# Minibinder swaps against an alphaproteobacterial methyltransferase

A methionine on a loop, just past an arginine-bearing helix, marks this site on the target, a methyltransferase from Alphaproteobacteria. The rest of the site is mostly short strands and loops, several rich in glycine.

Target sequence: MSADPAGVRAVYDRNAVAFDARRRESRMETGWISRFAALLPDGAEVLDLGCGSGEPVARLLLDAGFRVTGADFSPSMLRIARATFPRAEWIEADMRDLDLGRTFDGIVAWHSVFHLTVQEQRAALPRIAAHLRPGGVLMMTSGITEGESDGQVGKDRVYHASLDAAEYRRILAGQGVPVTEFVVDDPETGGSNILMARRS

Starting binder, 78 residues: GRRPRRHTIRSRLVDGVFHYRIQVEGGEPVDMLVPAPHFISPELFAAADELDLTDDEIRAVAEDLIERRRALEAEAAR

The two are predicted to dock like this:
């Protein structure tokens, strides 16, 4: 029985403190954030899309010297992020209708896009791509086969979905942000699938 | 840091679904089903919460799960 996609926000809201505590200890993302950072100029402006409390991704981006904006739909997560990282900008936003009114040198969507339904991802990806500047880089985690599944946050089940890997490539290429690397089953990050894409 | 606990995994492919049973040294086993063949990480993170795995333990389990899946896929293709 699949979790309700409409329930994802509430799951993260009620688990925000415990989720943040766990995420503060994670170092698994360090290598990928370093590779992402190496593609950007010093002091680049970077969006952490689905940022939660800012741990660990926004923290790693801040440590790399970037100007970080975090966007998330959970008020509970953003309260923690604002308290922990006052040097970054934190915006309550829903990626399903994302329109921040500006663009970035880089976007990281780590464990966030796959909370959207298949159709919501199809609609969101062009919007995400539109937030990249020329030469800008997207790094995103995903599944690779179209379908739905569940994850877990605390004691709560949480909705996951994926497009086919080829569809991610097709949509992003159609937006002028072709995928440059797509790693499947990366054991360093617990079996995550990670794509990198770059706006021409 | 701390030395990762040892784990064992039993694995089977049943009707297109990968069935894993993961046990960490001294603890109760956790069952994990992966019906989509390349979407391990969400299922592993759920099991990792239940098993209270560290990052190093997650990496070790993930590597083992991936290897076992490849072996099951190869056996099924014969």
């Amino acid at each position: 029985m699949s979790a309700d996609p409409a329930g994802v926000r509430a799951v993260y809201d009620r688990n925000a403190v415990a989720f943040d505590a766990r995420r503060r200890e994670s170092r698994m993302e360090t290598g990928w954030i370093s590779r992402f950072a190496a593609l950007l100029p010093d002091g680049a402006e970077v969006l952490d899309l689905g940022c939660g409390s800012g741990e660990p991704v926004a923290r790693l981006l801040l440590d790399a010297g970037f100007r970080v904006t975090g966007a998330d739909f959970s008020p509970s997560m953003l309260r923690i992020a604002r308290a922990t990282f006052p040097r970054a900008e934190w915006i309550e936003a829903d990626m399903r209708d994302l329109d921040l009114g500006r663009t970035f040198d880089g976007i990281v969507a780590w464990h966030s896009v796959f909370h959207l339904t298949v159709q919501e991802q199809r609609a969101a990806l062009p919007r995400i791509a539109a937030h990249l500047r020329p030469g800008g880089v997207l790094m995103m985690t995903s599944g690779i086969t179209e379908g739905e599944s569940d994850g877990q946050v605390g004691k709560d089940r949480v909705y996951h979905a994926s497009l086919d890997a080829a569809e991610y490539r097709r949509i992003l290429a159609g937006q002028g942000v072709p995928v440059t690397e797509f790693v499947v089953d990366d054991p360093e990050t617990g079996g995550s699938n990670i794509l990198m894409a770059r706006r021409s | 840091g701390r030395r990762p606990r040892r784990h064992t995994i039993r694995s089977r492919l049943v009707d297109g679904v990968f069935h894993y049973r993961i046990q960490v040294e001294g603890g109760e086993p956790v069952d994990m089903l992966v019906p989509a063949p390349h979407f391990i990480s969400p299922e592993l993170f759920a099991a990792a919460d239940e098993l209270d795995l560290t990052d190093d333990e997650i990496r070790a389990v993930a590597e083992d799960l991936i290897e076992r899946r490849r072996a099951l896929e190869a056996e099924a293709a014969r």

The binder met the target through a loop and two helices. Each round made one or two swaps in the template, the best design up to that point. All structures were computed, and every change in binding reflects a model's assessment of the interface, not a measurement.

## Round 1: H38Y and F39L

In the binder's loop, H38 lay against the target's I144 and made a backbone hydrogen bond to its N193, while F39 rested on target G143 and S162. Changing both gave a poorer predicted binder. The variant could not be placed reliably, so neither swap could be singled out.

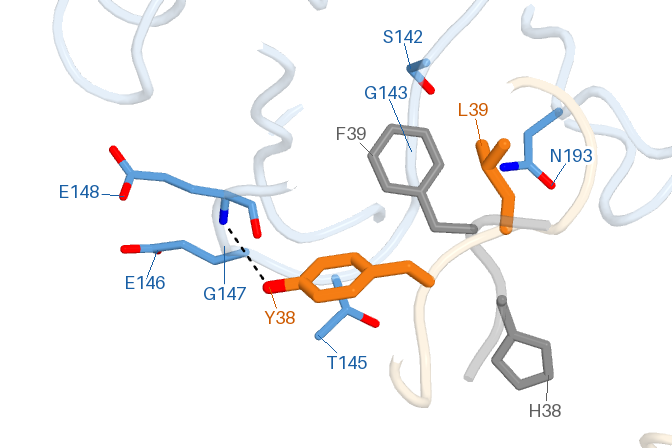
H38Y and F39L near target G143, T145 and N193, with old side chains gray, new ones orange and target residues blue. Only one of the repeated predictions is pictured each time, with dashes for its possible hydrogen bonds; the text follows the consensus of the predictions, so the two can differ.

## Round 2: R69K

R69, on the binder's second helix, formed a salt bridge with the target's D185. With lysine there, predicted affinity was about the same, and the template was retained. K69 kept the bridge, suggesting that either positive side chain could serve in this setting.

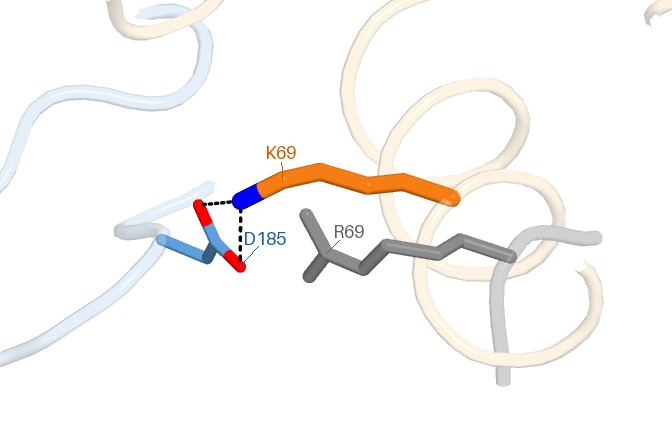
R69K beside target D185.

## Round 3: E43V

E43, on the binder's first helix, only grazed the target's S149 and D150. The valine variant was a better predicted binder and became the template. V43 had no lasting contact, though binder F39 now reached target F114. Removing a negative charge near D150 may have eased repulsion.

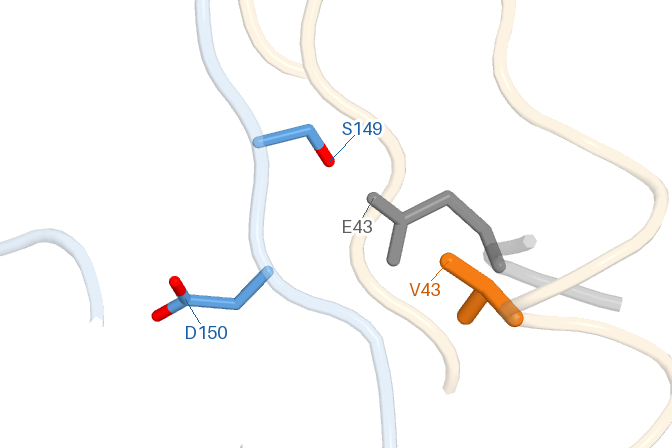
E43V near target S149 and D150.

## Round 4: I40L and A46G

Both swaps fell in the first helix, where I40 skimmed the target's G190 and A46 leaned on its Q152. Predicted affinity rose, and both were carried forward. L40 held no consistent contact and G46 hardly reached Q152, but binder F39 gained target H160. The loop may have seated better, although neither swap was tested alone.

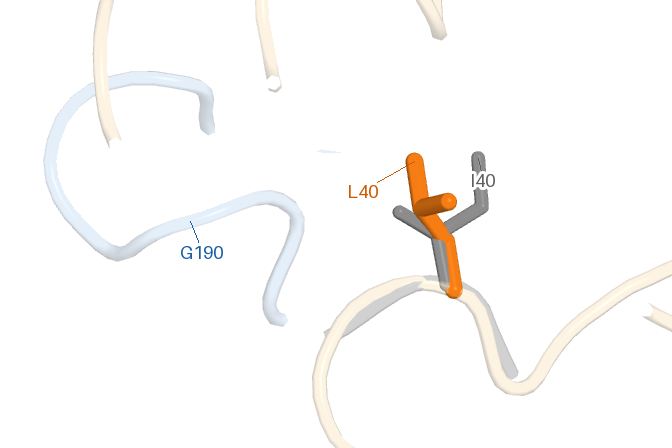
I40L near target G190.

## Round 5: P37F and I58L

Loop residue P37 sat against the target's T145, and I58, on the second helix, against its M28. This pair lowered predicted affinity and was dropped. F37 only brushed T145 and E148, while L58 kept M28 and added G190. Binder F39 lost target A161 and S162, so removing the rigid proline may have unsettled the loop.

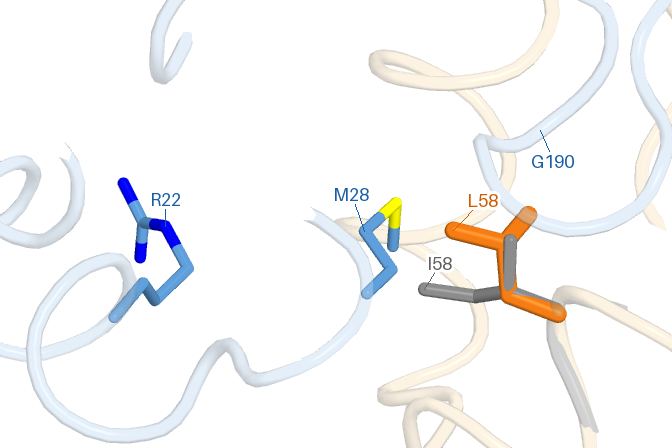
I58L with target R22, M28 and G190.

## Round 6: D55E and I66R

On the second helix, D55 hydrogen-bonded to the backbone of target R27 and touched M28, while I66 covered target D185 and P187. The variant was a much poorer predicted binder. Yet E55 bonded to S26, R27 and M28, and R66 formed a salt bridge with D185. R66 had lost P187, so the new polar contacts perhaps failed to replace nonpolar packing.

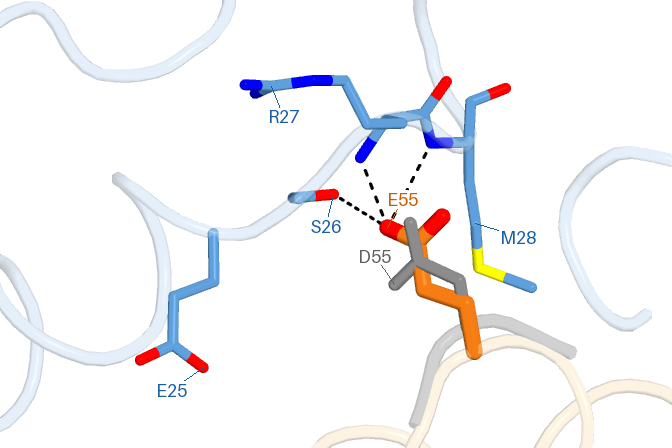
D55E beside target S26, R27 and M28.

## Round 7: I66E

I66, with its packing against the target's D185 and P187, was next changed alone. Predicted affinity fell sharply, and no dependable pose emerged. Glutamate would put a negative charge beside D185, but since arginine had also fared badly in its pair, the likely common thread was loss of a hydrophobic partner for P187.

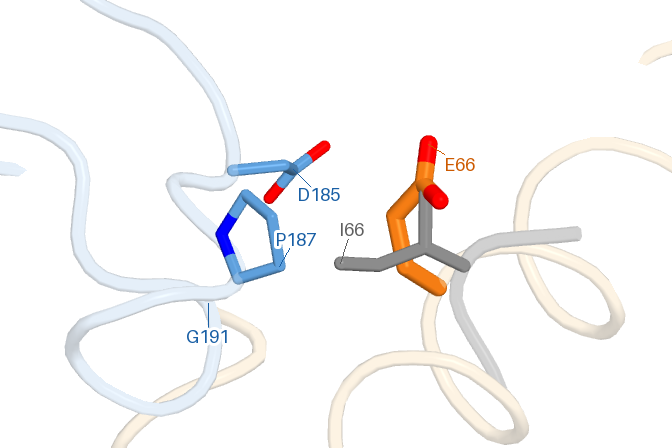
I66E near target D185, P187 and G191.

## Round 8: F39A and R69H

F39 now lay among the target's F114, G143, H160, A161 and S162, and R69 still paired with its D185. Replacing both made a far poorer predicted binder. Neither new residue held a contact. Alanine was probably too small to fill the ring's place, and histidine is shorter than arginine and mostly uncharged.

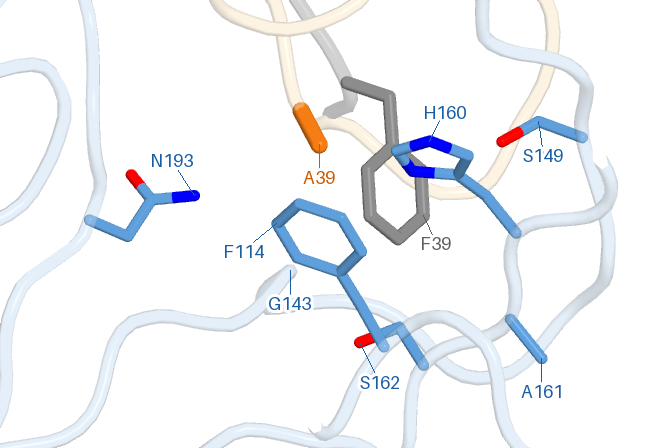
F39A with target F114, G143, H160, A161 and S162.

## Round 9: R59L and A62W

On the second helix, R59 touched the target's M28 and held its E188 by a salt bridge and a hydrogen bond to the backbone. A62 sat against target G190. Predicted affinity was much lower, with no trustworthy placement of the binder. Leucine cannot make those polar bonds, and tryptophan may have been too bulky for the space; either could have been responsible.

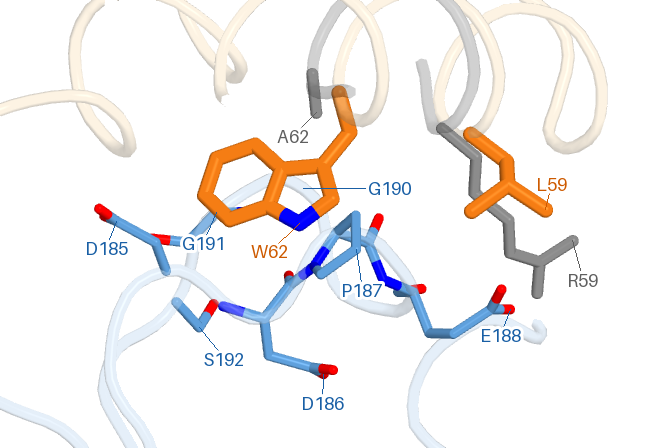
R59L and A62W laid onto the template's pose, near target P187, E188 and G190.

## Round 10: S41H and L44F

In the first helix, S41 rested on the target's G191 and L44 on its G190. Predicted affinity was essentially unchanged, so the template stayed. H41 hydrogen-bonded to target H111, and F44 remained on G190. Gains elsewhere, such as binder F45 on target F19, may have been offset by losses, including F39's contact with target A161.

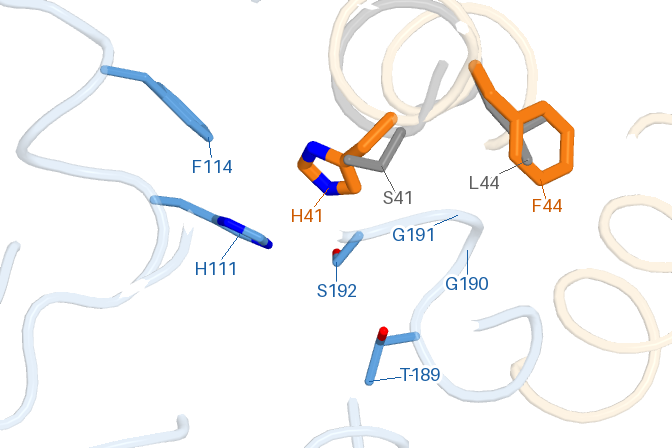
S41H and L44F with target H111, G190 and G191.

## Round 11: F39Q

This time F39, which spanned the target's F114, G143 and H160 to S162, was the only residue changed. The result was a poorer predicted binder. Q39 found no stable partner, and binder P42 lost target F114. This isolated the phenylalanine's contribution, and suggested that a flexible polar chain could not replace a broad nonpolar ring.

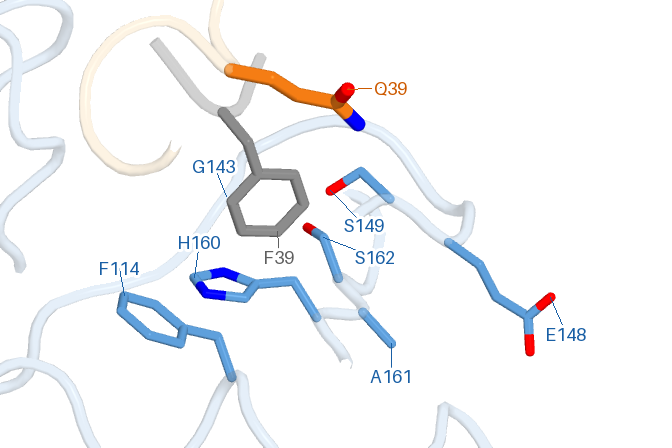
F39Q with target F114, G143, H160 and S162.

## Round 12: A48K and I58D

A48, on the first helix, lay just within reach of the target's R22, and I58 pressed on its M28. Together the swaps greatly lowered predicted affinity. Both K48 and D58 contacted M28, surrounding a hydrophobic side chain with charges. That was a plausible cost, as was placing lysine near the positive R22.

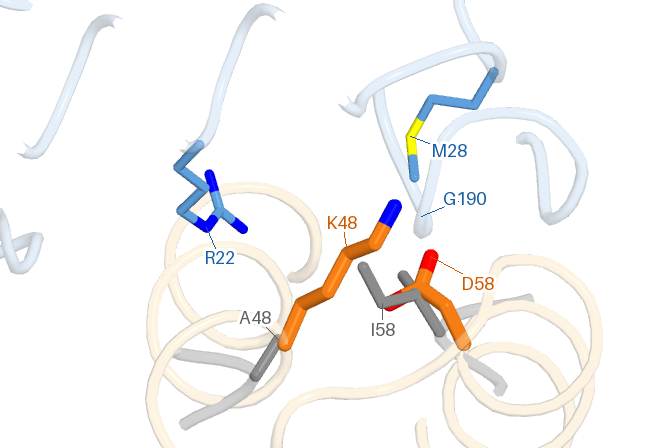
A48K and I58D around target R22, M28 and G190.

## Round 13: A36Q and L44F

A36, in the binder's loop, had no regular target contact, and L44 lay on the target's G190. This variant was a better predicted binder and took over as the template. Q36 hydrogen-bonded to the backbone of target T145 and packed against G147, while F44 stayed on G190. The new bond was an attractive explanation, since L44F had brought no net gain alongside S41H, but neither swap was isolated.

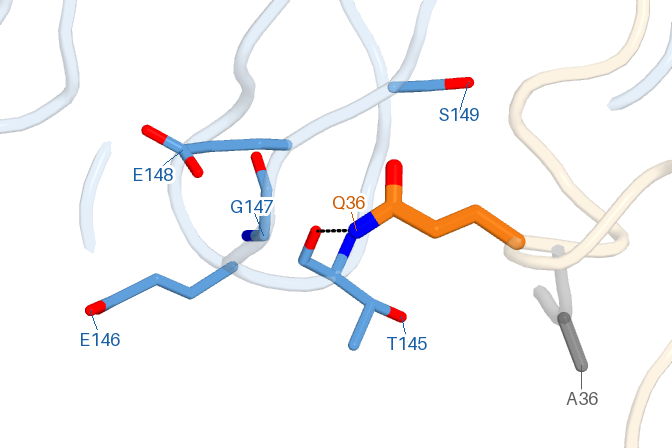
A36Q beside target T145 and G147.

## Round 14: D55Q

In the new template, D55 touched the target's S26 and M28 and hydrogen-bonded to the backbone of R27 and M28. Glutamine gave lower predicted affinity and was not kept. Q55 preserved those bonds but packed on R27 instead of S26, so the contacts explained little. Aspartate's short reach may suit this loop, which would also fit the earlier result with glutamate.

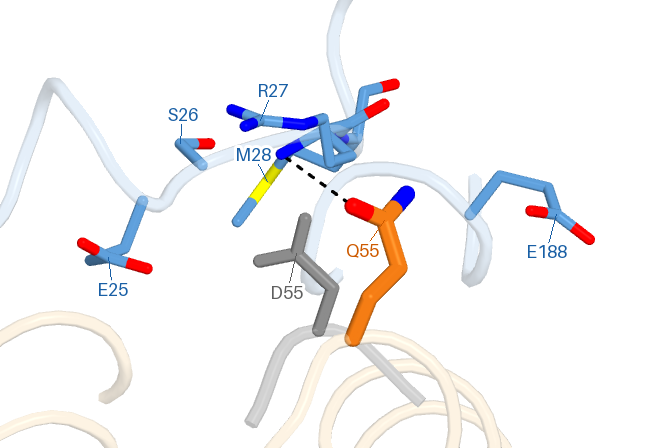
D55Q beside target S26, R27 and M28.

## Round 15: F39Q and V43G

F39 had by now added the target's S142 to its partners, while V43 lightly touched target S149, D150 and G151. The double swap produced a much poorer predicted binder. Q39 kept only G143, G43 held no contact, and binder H38 lost target I144 and D185. Beyond the missing ring, glycine may have loosened the first helix.

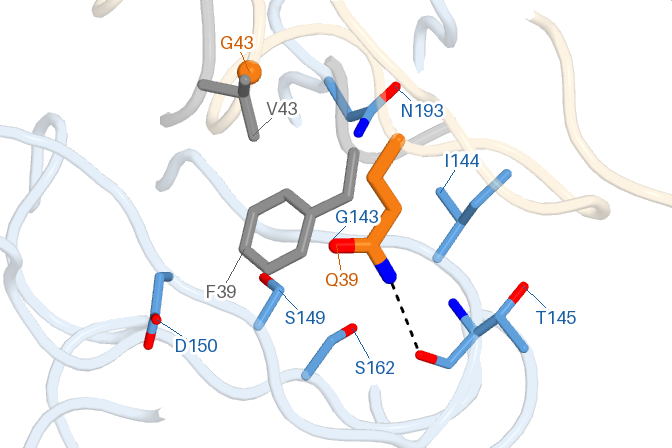
F39Q and V43G near target G143, S149, D150 and S162.

## Round 16: Q36D and F39S

Q36 was bonded to the backbone of target T145, and F39 occupied its patch between target F114, G143 and S162. Predicted affinity dropped steeply. D36 scarcely met T145, and S39 had no persistent contact. Serine probably left the patch unfilled, while aspartate is shorter than glutamine and lacks its hydrogen-bond donor.

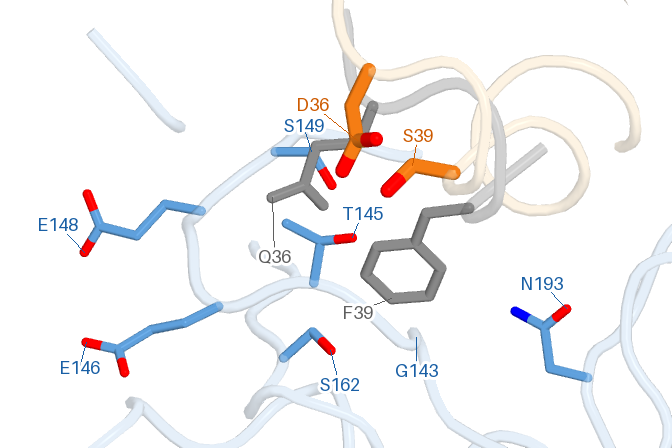
Q36D and F39S near target G143, T145 and S162.

## Round 17: A48K and L53I

A48 sat at the fringe of the target's R22, and L53, in the loop between the binder's helices, hydrogen-bonded to R22 through its backbone. The variant was a far poorer predicted binder, and its pose was uncertain. Lysine may have repelled R22, or isoleucine's branching may have shifted the loop. A48K had now appeared in two large declines, though never alone.

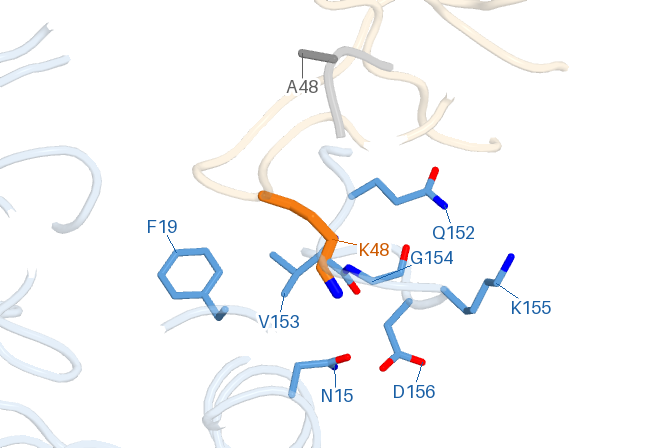
A48K laid onto the template's pose, near target F19, Q152 and K155.

## Round 18: R69K

R69, still bridged to the target's D185, was again changed to lysine. On this template, predicted affinity was lower. K69 kept the salt bridge, but binder H38 lost its hydrogen bond to D185. Arginine may have held D185 where both partners could reach it, which would explain how a once neutral swap became costly.

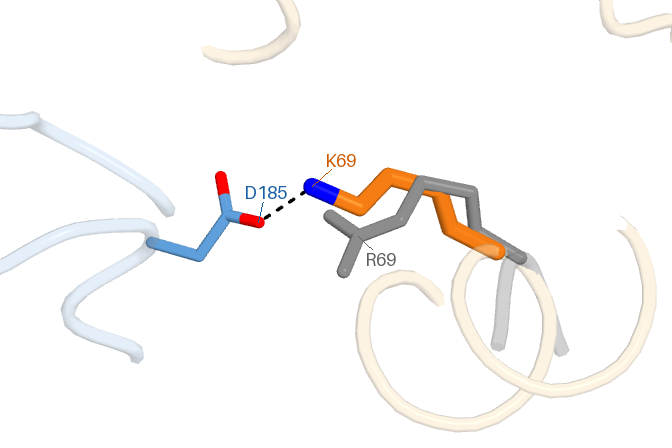
R69K with target D185.

## The final design

The best design was the template from round 13, carrying A36Q, I40L, E43V, L44F and A46G. It was a far better predicted binder than the start, with a confidently modelled interface.

Final sequence: GRRPRRHTIRSRLVDGVFHYRIQVEGGEPVDMLVPQPHFLSPVFFGAADELDLTDDEIRAVAEDLIERRRALEAEAAR

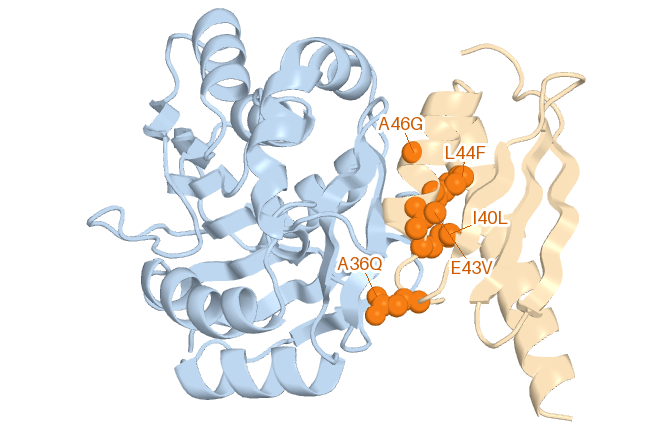
The final complex, with the target pale blue, the binder pale orange and side chains that differ from the start as orange spheres.

## What this target wants from a binder

The predictions favored phenylalanine at binder position 39, lying among the target's F114, G143 and H160 to S162. Every variant without it did worse, including the single swap to glutamine. Nearby, the best design had Q36 bonded to the target's T145 backbone, H38 bonded to its D185 and N193, and F44 on its G190. Position 43 did better with valine than with glutamate near target D150.

Along the second helix, the predictions favored a short aspartate at 55 for the target's R27 and M28 backbone, hydrophobic isoleucine at 66 against P187, and arginine at 69 for D185. Paired swaps gave weaker support for I58 on target M28, R59 by E188 and a small residue at 62. Binder D49 and D52 formed salt bridges with target R22 but were never varied.

The changes to avoid, by these predictions, were small or polar residues at 39, charges at 66 and, less certainly, charges at 48 or 58 beside target R22 and M28. Extra hydrogen bonds or salt bridges did not by themselves ensure higher predicted affinity.